Client: The target is a DUF6711 family protein from Anaerotignum faecicola.

Target sequence: MAVIRYNGTEITCPSVQEYEGQQLVDSGRNANGVVVAQKINRRQVKLNLEWKVIYPKELQKILQLVETFIGEVTYYDPKEGKFITREMYWGDYSVSTYWVSENGTPKMFTGLKASLIDTGK

Starting minibinder sequence: SEEERLALQKASREVQRLIDEAFEELMKFKKKPRSYAEIRGMYEKVKEAKEEMKELIRKHPFSKESPEMYMAMIDDILEGFENLMEKAKKREQ

A model of the two together, with the target as the first chain:
Amino acid sequence: MAVIRYNGTEITCPSVQEYEGQQLVDSGRNANGVVVAQKINRRQVKLNLEWKVIYPKELQKILQLVETFIGEVTYYDPKEGKFITREMYWGDYSVSTYWVSENGTPKMFTGLKASLIDTGK
Amino acid sequence: SEEERLALQKASREVQRLIDEAFEELMKFKKKPRSYAEIRGMYEKVKEAKEEMKELIRKHPFSKESPEMYMAMIDDILEGFENLMEKAKKREQ
Repeated sequence: MAVIRYNGTEITCPSVQEYEGQQLVDSGRNANGVVVAQKINRRQVKLNLEWKVIYPKELQKILQLVETFIGEVTYYDPKEGKFITREMYWGDYSVSTYWVSENGTPKMFTGLKASLIDTGK
Repeated sequence: SEEERLALQKASREVQRLIDEAFEELMKFKKKPRSYAEIRGMYEKVKEAKEEMKELIRKHPFSKESPEMYMAMIDDILEGFENLMEKAKKREQ
């Protein structure tokens, strides 16, 4: 599990970071019924992130990054065995409000989920 | 250096894990009320987790604002347990 940077900005350490490798293929079957497949681009990465609990200030920072949509993401890549940087875009996010102050202002949020998706560049 | 980045990564993950676990226990205790003794037992374990967090923060170069945030979070969770202990005291009178 790694510290993630987005456009050089360190993101609050998530509770869970799931690494997915995805390979696009162009495939079909030849006249003998055998699969013929060719890779389309390199294997691409999706990072699924979850914060079980997060303070409003840190949530605000993350959502502001999400609004920029696409950027350079530095993360630990288990295939490369080191930190690398790739261009990624943000998927959809979800979060719940848990604690509120007496005036109704949120004190903590729970279950923030978001993903970073490799552009393939 | 790469060694320093990996060490900070591990420390950051451990601090976050301690907070996550303390929060999850507070939610369990809120959902299903326990005896004063049980609540106090968990409260003391969370205090031990706070001390662990302090040591990790001391040993590693966390960003300037992170330690203050982590302490605030664990202190809020401890306050949650203190409130549960007060309620349990009243129930057991």

Consultant: All the structures and binding effects we discuss are computational predictions rather than measurements.

Client: Is E2Q, in the binder's helix 1, an upgrade over the starting design for binding?

Consultant: Yes, a predicted upgrade, so it becomes the running best. E2 only grazes target K82 and F83. Q2 rests against F83 and hydrogen-bonds to its backbone. A neutral amide probably sits more comfortably beside that aromatic ring than a charged carboxylate.

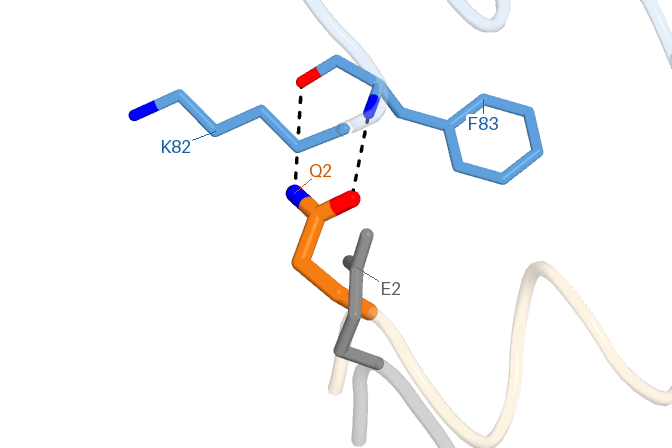
E2Q beside target K82 and F83, with the old side chain gray, the new one orange and target residues blue. In every panel, a dashed line is a polar contact in that particular model; the discussion ignores those that don't recur across predictions.

Client: I'd welcome your opinion on whether R5M, also in helix 1, pushes affinity up or down.

Consultant: Up, by prediction, and it carries forward. R5 lies against target F83, while M5 reaches both F83 and I4. A flexible, uncharged side chain seems to suit this hydrophobic patch. Binder S63 also gains a hydrogen bond to target E10.

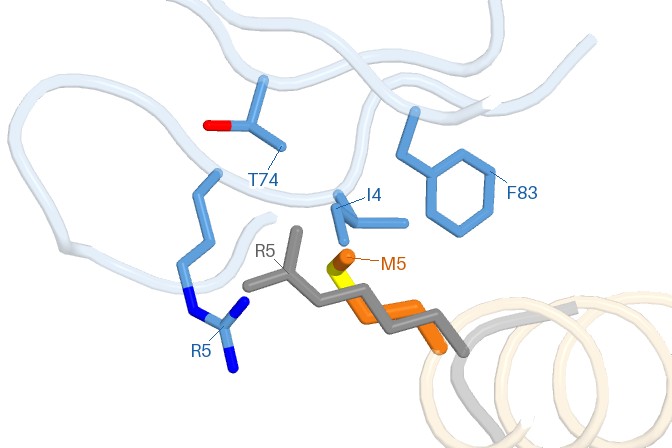
R5M with target I4, R5, T74 and F83.

Client: Would L6R+F23S+L26W+S66Q disrupt binding to the target?

Consultant: Yes, modelled binding is disrupted. In helix 1, F23 spans target V53, W99, M108 and T110, whereas S23 keeps only V53. R6 leans on target F83, W26 meets target W99 as leucine does, and Q66 in helix 3 hydrogen-bonds to target T12. Losing the ring's hydrophobic coverage is the likeliest cost, though no edit is isolated.

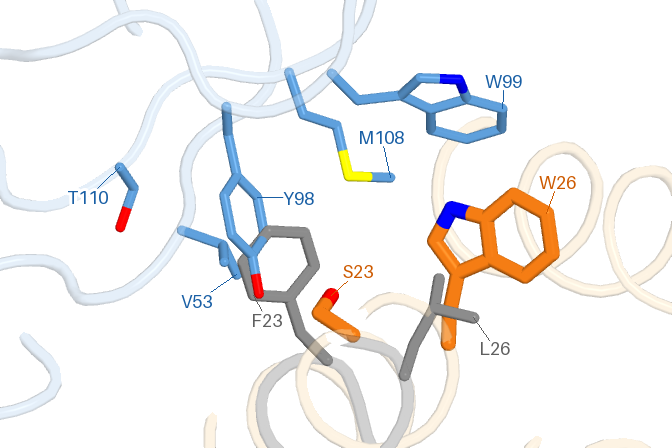
F23S and L26W with target V53, Y98, W99, M108 and T110.

Client: Statement: A72W, in helix 3, would impair recognition of the target. True?

Consultant: True, predicted recognition is impaired. Both side chains touch target Y55, so the large ring finds no new partner. Meanwhile, binder M5 loses target I4 and binder S63 loses its hydrogen bond to target E10. The bulk may nudge the binder out of its fit.

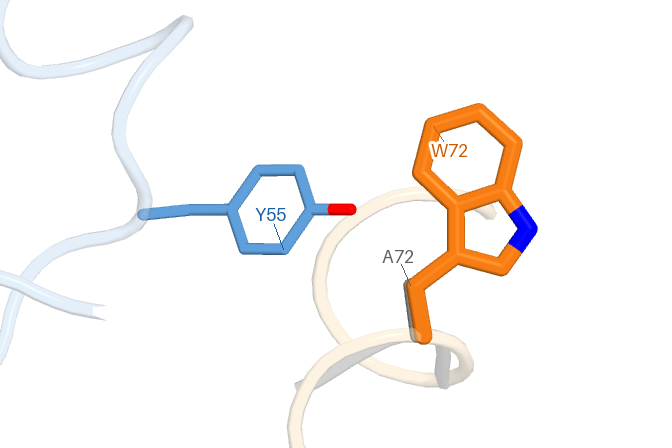
A72W beside target Y55.

Client: Is Q2E+E24A+N83D an upgrade?

Consultant: No, a computed downgrade. E2 keeps the hydrogen bond to target F83's backbone but no longer nestles against that residue. A24, in helix 1, gives up the salt bridge to target K52, and D83, in helix 3, loses a faint touch on target E102. The result fits the earlier preference for Q2, but the blame may be shared.

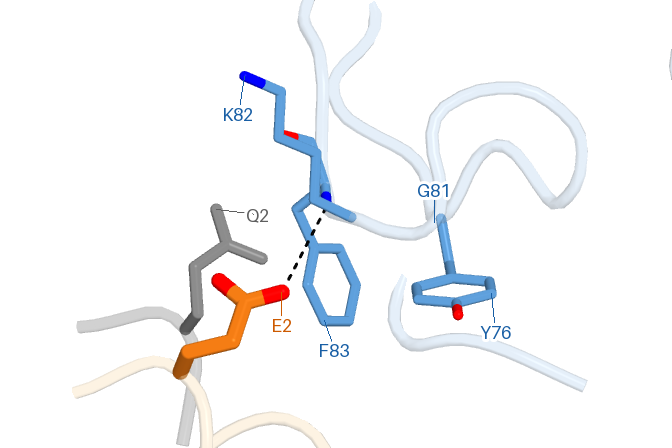
Q2E with target Y76, G81, K82 and F83.

Client: Is I77V, in helix 3, an upgrade over the running best for binding?

Consultant: No, it's predicted to be a large downgrade. I77 rests on target M108, while valine, just one carbon smaller, holds no lasting contact with the target. This hydrophobic contact apparently depends on isoleucine's extra reach.

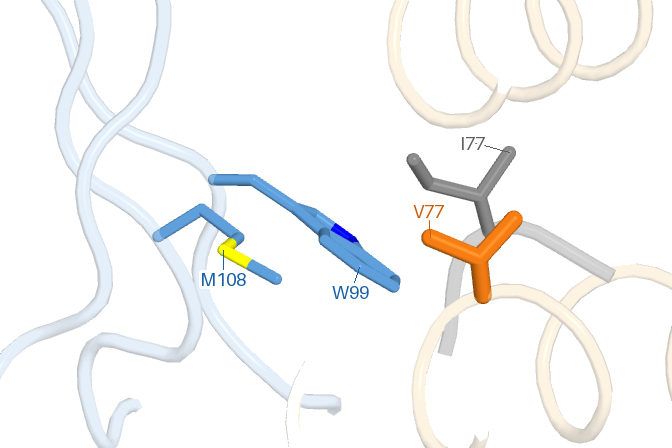
I77V with target W99 and M108.

Client: Does Q9L+Q16R+S66Q push the binder's affinity up or down, in your opinion?

Consultant: Up, the predictions say, making it the running best. Q16, in helix 1, only skims the target. R16 hydrogen-bonds to target T12 and the backbones of C13 and V53, lies along S15 and forms a salt bridge with E58. Arginine's length and multiple donors suit such a cluster of acceptors.

L9 keeps glutamine's contacts with target A2 and F83 using a hydrophobic side chain, and Q66 reaches target T12 with a hydrogen bond. R16 looks like the main contributor, but that is an inference.

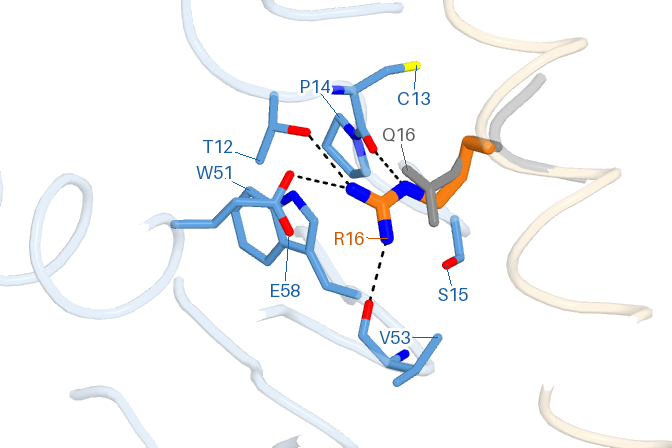
Q16R with target T12, C13, P14, S15, W51, V53 and E58.

Client: Would R13Q, in helix 1, disrupt binding?

Consultant: No, predicted binding looks undisturbed, and the running best stays as it is. Either side chain lies against target C13, so the positive charge seems dispensable.

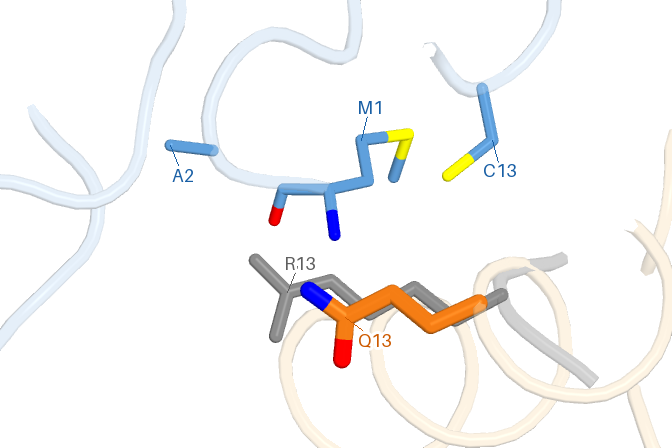
R13Q with target M1, A2 and C13.

Client: Statement: M5I+F23Y+E24Y+G80M would impair recognition of the target. True?

Consultant: True, modelled recognition is badly impaired, and the binder shifts position. Y23 retains target M108 and picks up Y55, but loses V53, Y98, W99 and T110. Y24 drops the salt bridge to target K52. I5 preserves methionine's contacts, while M80 in helix 3 reaches target K107. The added hydroxyl at 23 or the bulk at 80 might displace the binder, but I can't separate them.

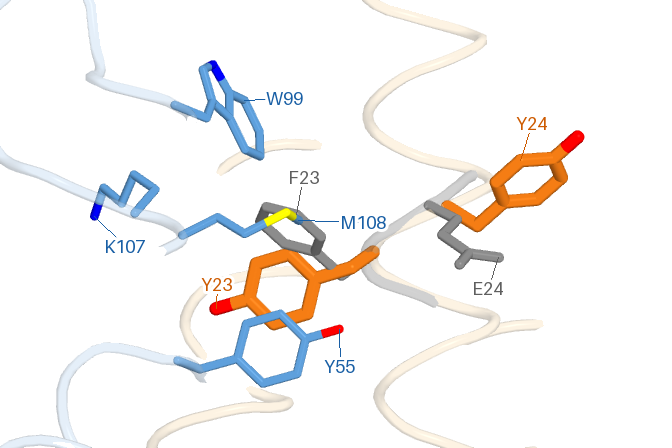
F23Y and E24Y with target Y55, W99, K107 and M108, the old binder overlaid on the new pose.

Client: Is D20M+F23M+D76F+G80W an upgrade?

Consultant: No, a severe predicted downgrade, with no reliable placement of the binder. In the running best, D20 in helix 1 hydrogen-bonds to target S15, and D76 in helix 3 to target Y55. Neither replacement side chain can make those bonds. The variant also removes F23's ring and adds bulk at 80, near target W99. Any of these could contribute.

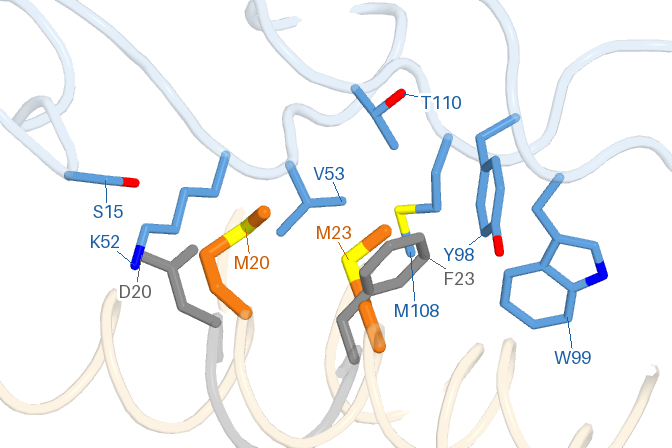
F23M and D20M overlaid on the earlier pose, with target S15, K52, V53, Y98, W99, M108 and T110.

Client: Is S12M, in helix 1, an upgrade over the running best for binding?

Consultant: No, it's expected to be a downgrade. S12 touches target C13, and M12 keeps that contact while adding target E10. The contacts don't explain the loss, though the spot may simply favor a small side chain.

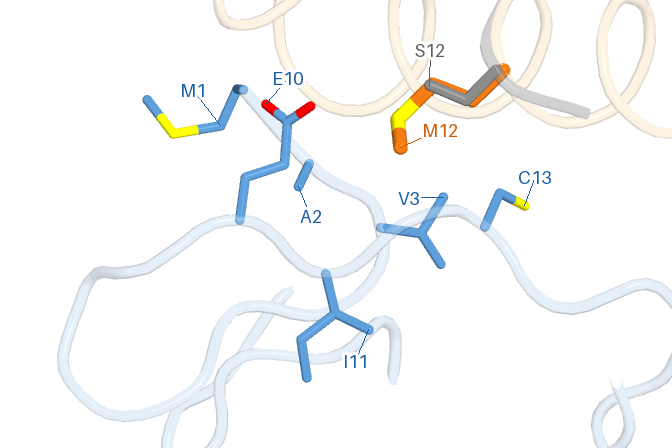
S12M with target M1, A2, V3, E10, I11 and C13.

Client: I'd welcome your view on whether Q2M+R16W+F23M+K30I, all in helix 1, pushes affinity up or down.

Consultant: Far down, by prediction, and no trustworthy binding arrangement emerges. Tryptophan cannot reproduce R16's hydrogen-bond network or its salt bridge with target E58. The variant also replaces Q2 at target F83, F23 on the hydrophobic patch and K30 beside target W99. F23M appears in both variants that cannot be placed, but never alone.

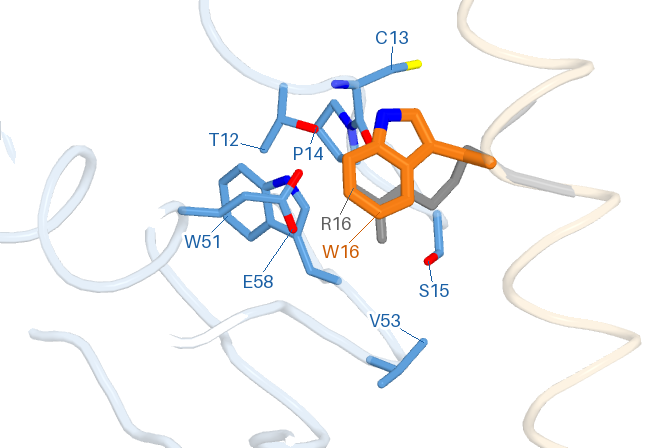
R16W overlaid on the earlier pose, with target T12, C13, P14, S15, W51, V53 and E58.

Client: Would L8F+E24I+E65D disrupt binding to the target?

Consultant: No, computed binding is about level, so the running best is unchanged. F8, in helix 1, makes fuller contact with target E10 than leucine does, and D65, in helix 3, keeps the salt bridge to target K61. I24 loses the one to target K52, which suggests that bridge is expendable, unless gains elsewhere mask its loss.

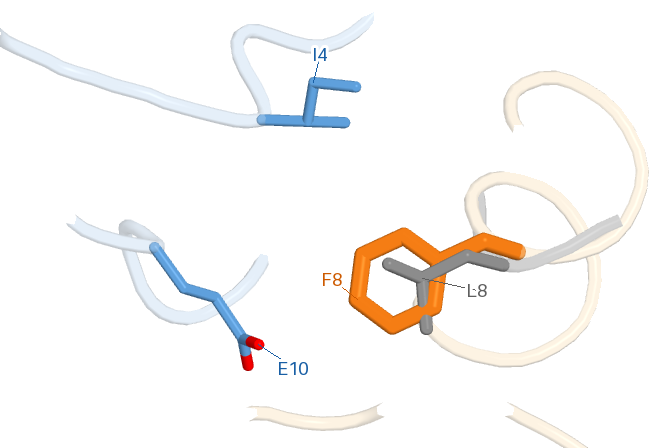
L8F with target I4 and E10.

Client: Statement: R13Q+M69V+A72G+D76N would impair recognition of the target. True?

Consultant: Not true; predicted recognition improves, and this becomes the running best. In helix 3, D76 hydrogen-bonds to target Y55 and touches W99, whereas N76 bonds to target K107's backbone and lies against K107 and M108. Unlike aspartate, its amide can donate a hydrogen bond.

V69 trades target K57 for Y55 while keeping E58, and G72 only brushes Y55. Binder E68 gains a salt bridge to target K57, and binder Q66 bonds to target E58 as R16 loses its links to E58 and T12. Since R13Q alone is neutral, the helix 3 edits probably supply the gain together.

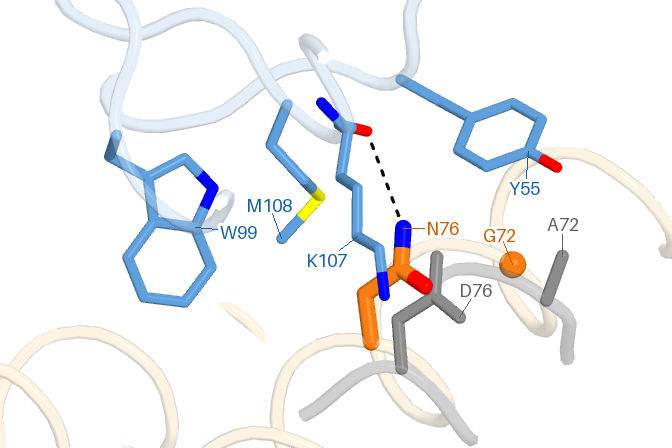
D76N and A72G with target Y55, W99, K107 and M108.

Client: Is E24W+F62Y+N76W an upgrade?

Consultant: No, a large downgrade in the predictions. W76 touches target W99, K107 and M108 but loses the hydrogen bond to K107's backbone. W24 forfeits the salt bridge to target K52, and loop position 62 only grazes target E10 either way. Binder Q66 also loses its bonds to target T12 and E58. I suspect W76 most, since another variant tolerates losing the K52 bridge.

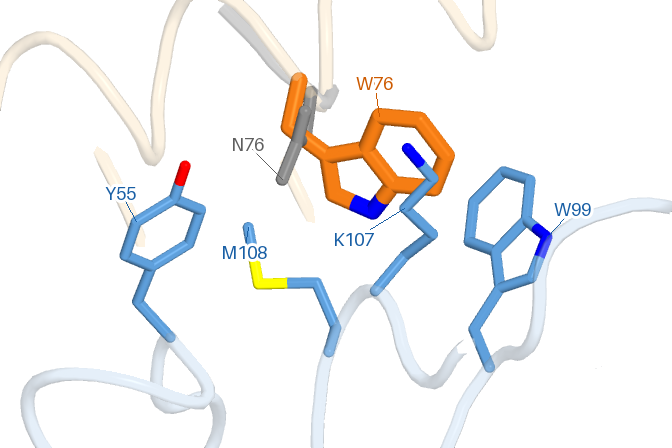
N76W with target Y55, W99, K107 and M108.

Client: Is M5V an upgrade over the running best for binding?

Consultant: No, it's a modelled downgrade. V5 keeps target F83 but loses I4, and binder Q2 lets go of F83 as well. Valine seems too short to span the patch and steady this end of helix 1.

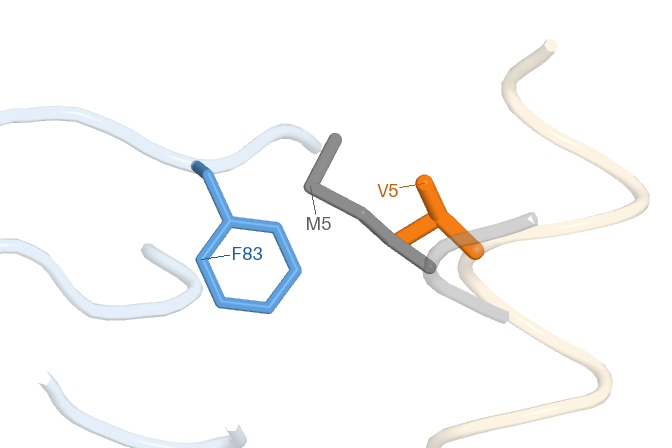
M5V beside target F83, the old binder overlaid on the new pose.

Client: In your opinion, does L9Y+Q13R+G72K push affinity up or down?

Consultant: Neither direction, it seems from the predictions, so these edits aren't kept. Y9 meets target A2 and F83 just as leucine does. R13 adds target Q17 to its C13 contact, and K72 lies against target Y55, while binder Q66 loses its bond to target T12's backbone. These positions appear fairly tolerant, though gains and losses could cancel.

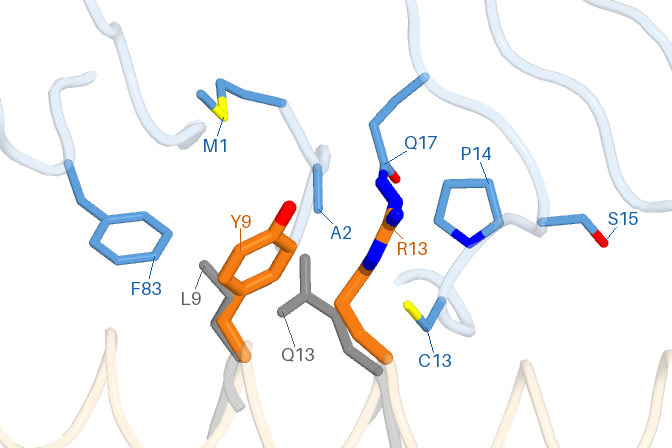
L9Y and Q13R with target M1, A2, C13, P14, S15, Q17 and F83.

Client: Which design is best overall?

Consultant: The one carrying E2Q+R5M+Q9L+R13Q+Q16R+S66Q+M69V+A72G+D76N. It is predicted to bind far better than the start, with a confidently modelled interface.

Final sequence: SQEEMLALLKASQEVRRLIDEAFEELMKFKKKPRSYAEIRGMYEKVKEAKEEMKELIRKHPFSKEQPEVYMGMIDNILEGFENLMEKAKKREQ

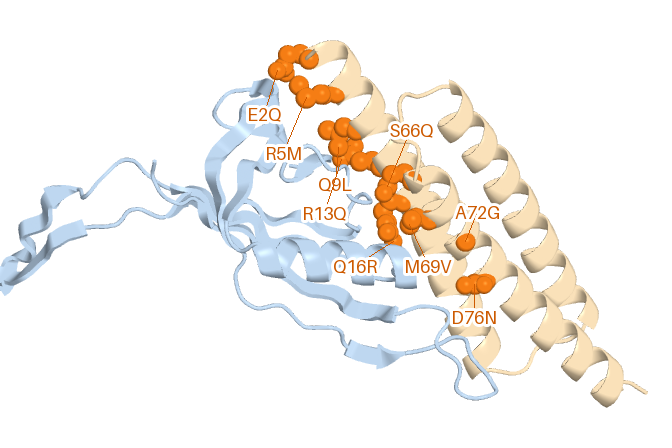
The whole final complex, with the target pale blue, the binder pale orange and side chains that differ from the start as orange spheres.

Client: What does this target want from a binder?

Consultant: The predictions favor well-fitted side chains on two hydrophobic patches. At target I4 and F83, they prefer methionine at binder position 5, with neutral glutamine at 2 bonding to the backbone. At target V53, W99, M108 and T110, they favor phenylalanine at 23 and isoleucine at 77. The case for I77 is direct, while F23 is only ever changed alongside other edits.

They also favor polar side chains that reach the target's backbone: binder R16 to target C13 and V53, Q66 to target T12, and N76 to target K107, although each arrives in a combination. Binder D20 supplies a further hydrogen bond to target S15. Binder position 13 accepts glutamine or arginine, and 8, 9, 24 and 65 appear to have some latitude.

The predictions argue against shortening binder 5 or 77 to valine, methionine at 12 and tryptophan at 72. Less directly, they discourage replacing F23, adding bulk at 80, or putting large aromatics at 16 or 76, where well-placed hydrogen bonds seem to matter more than size.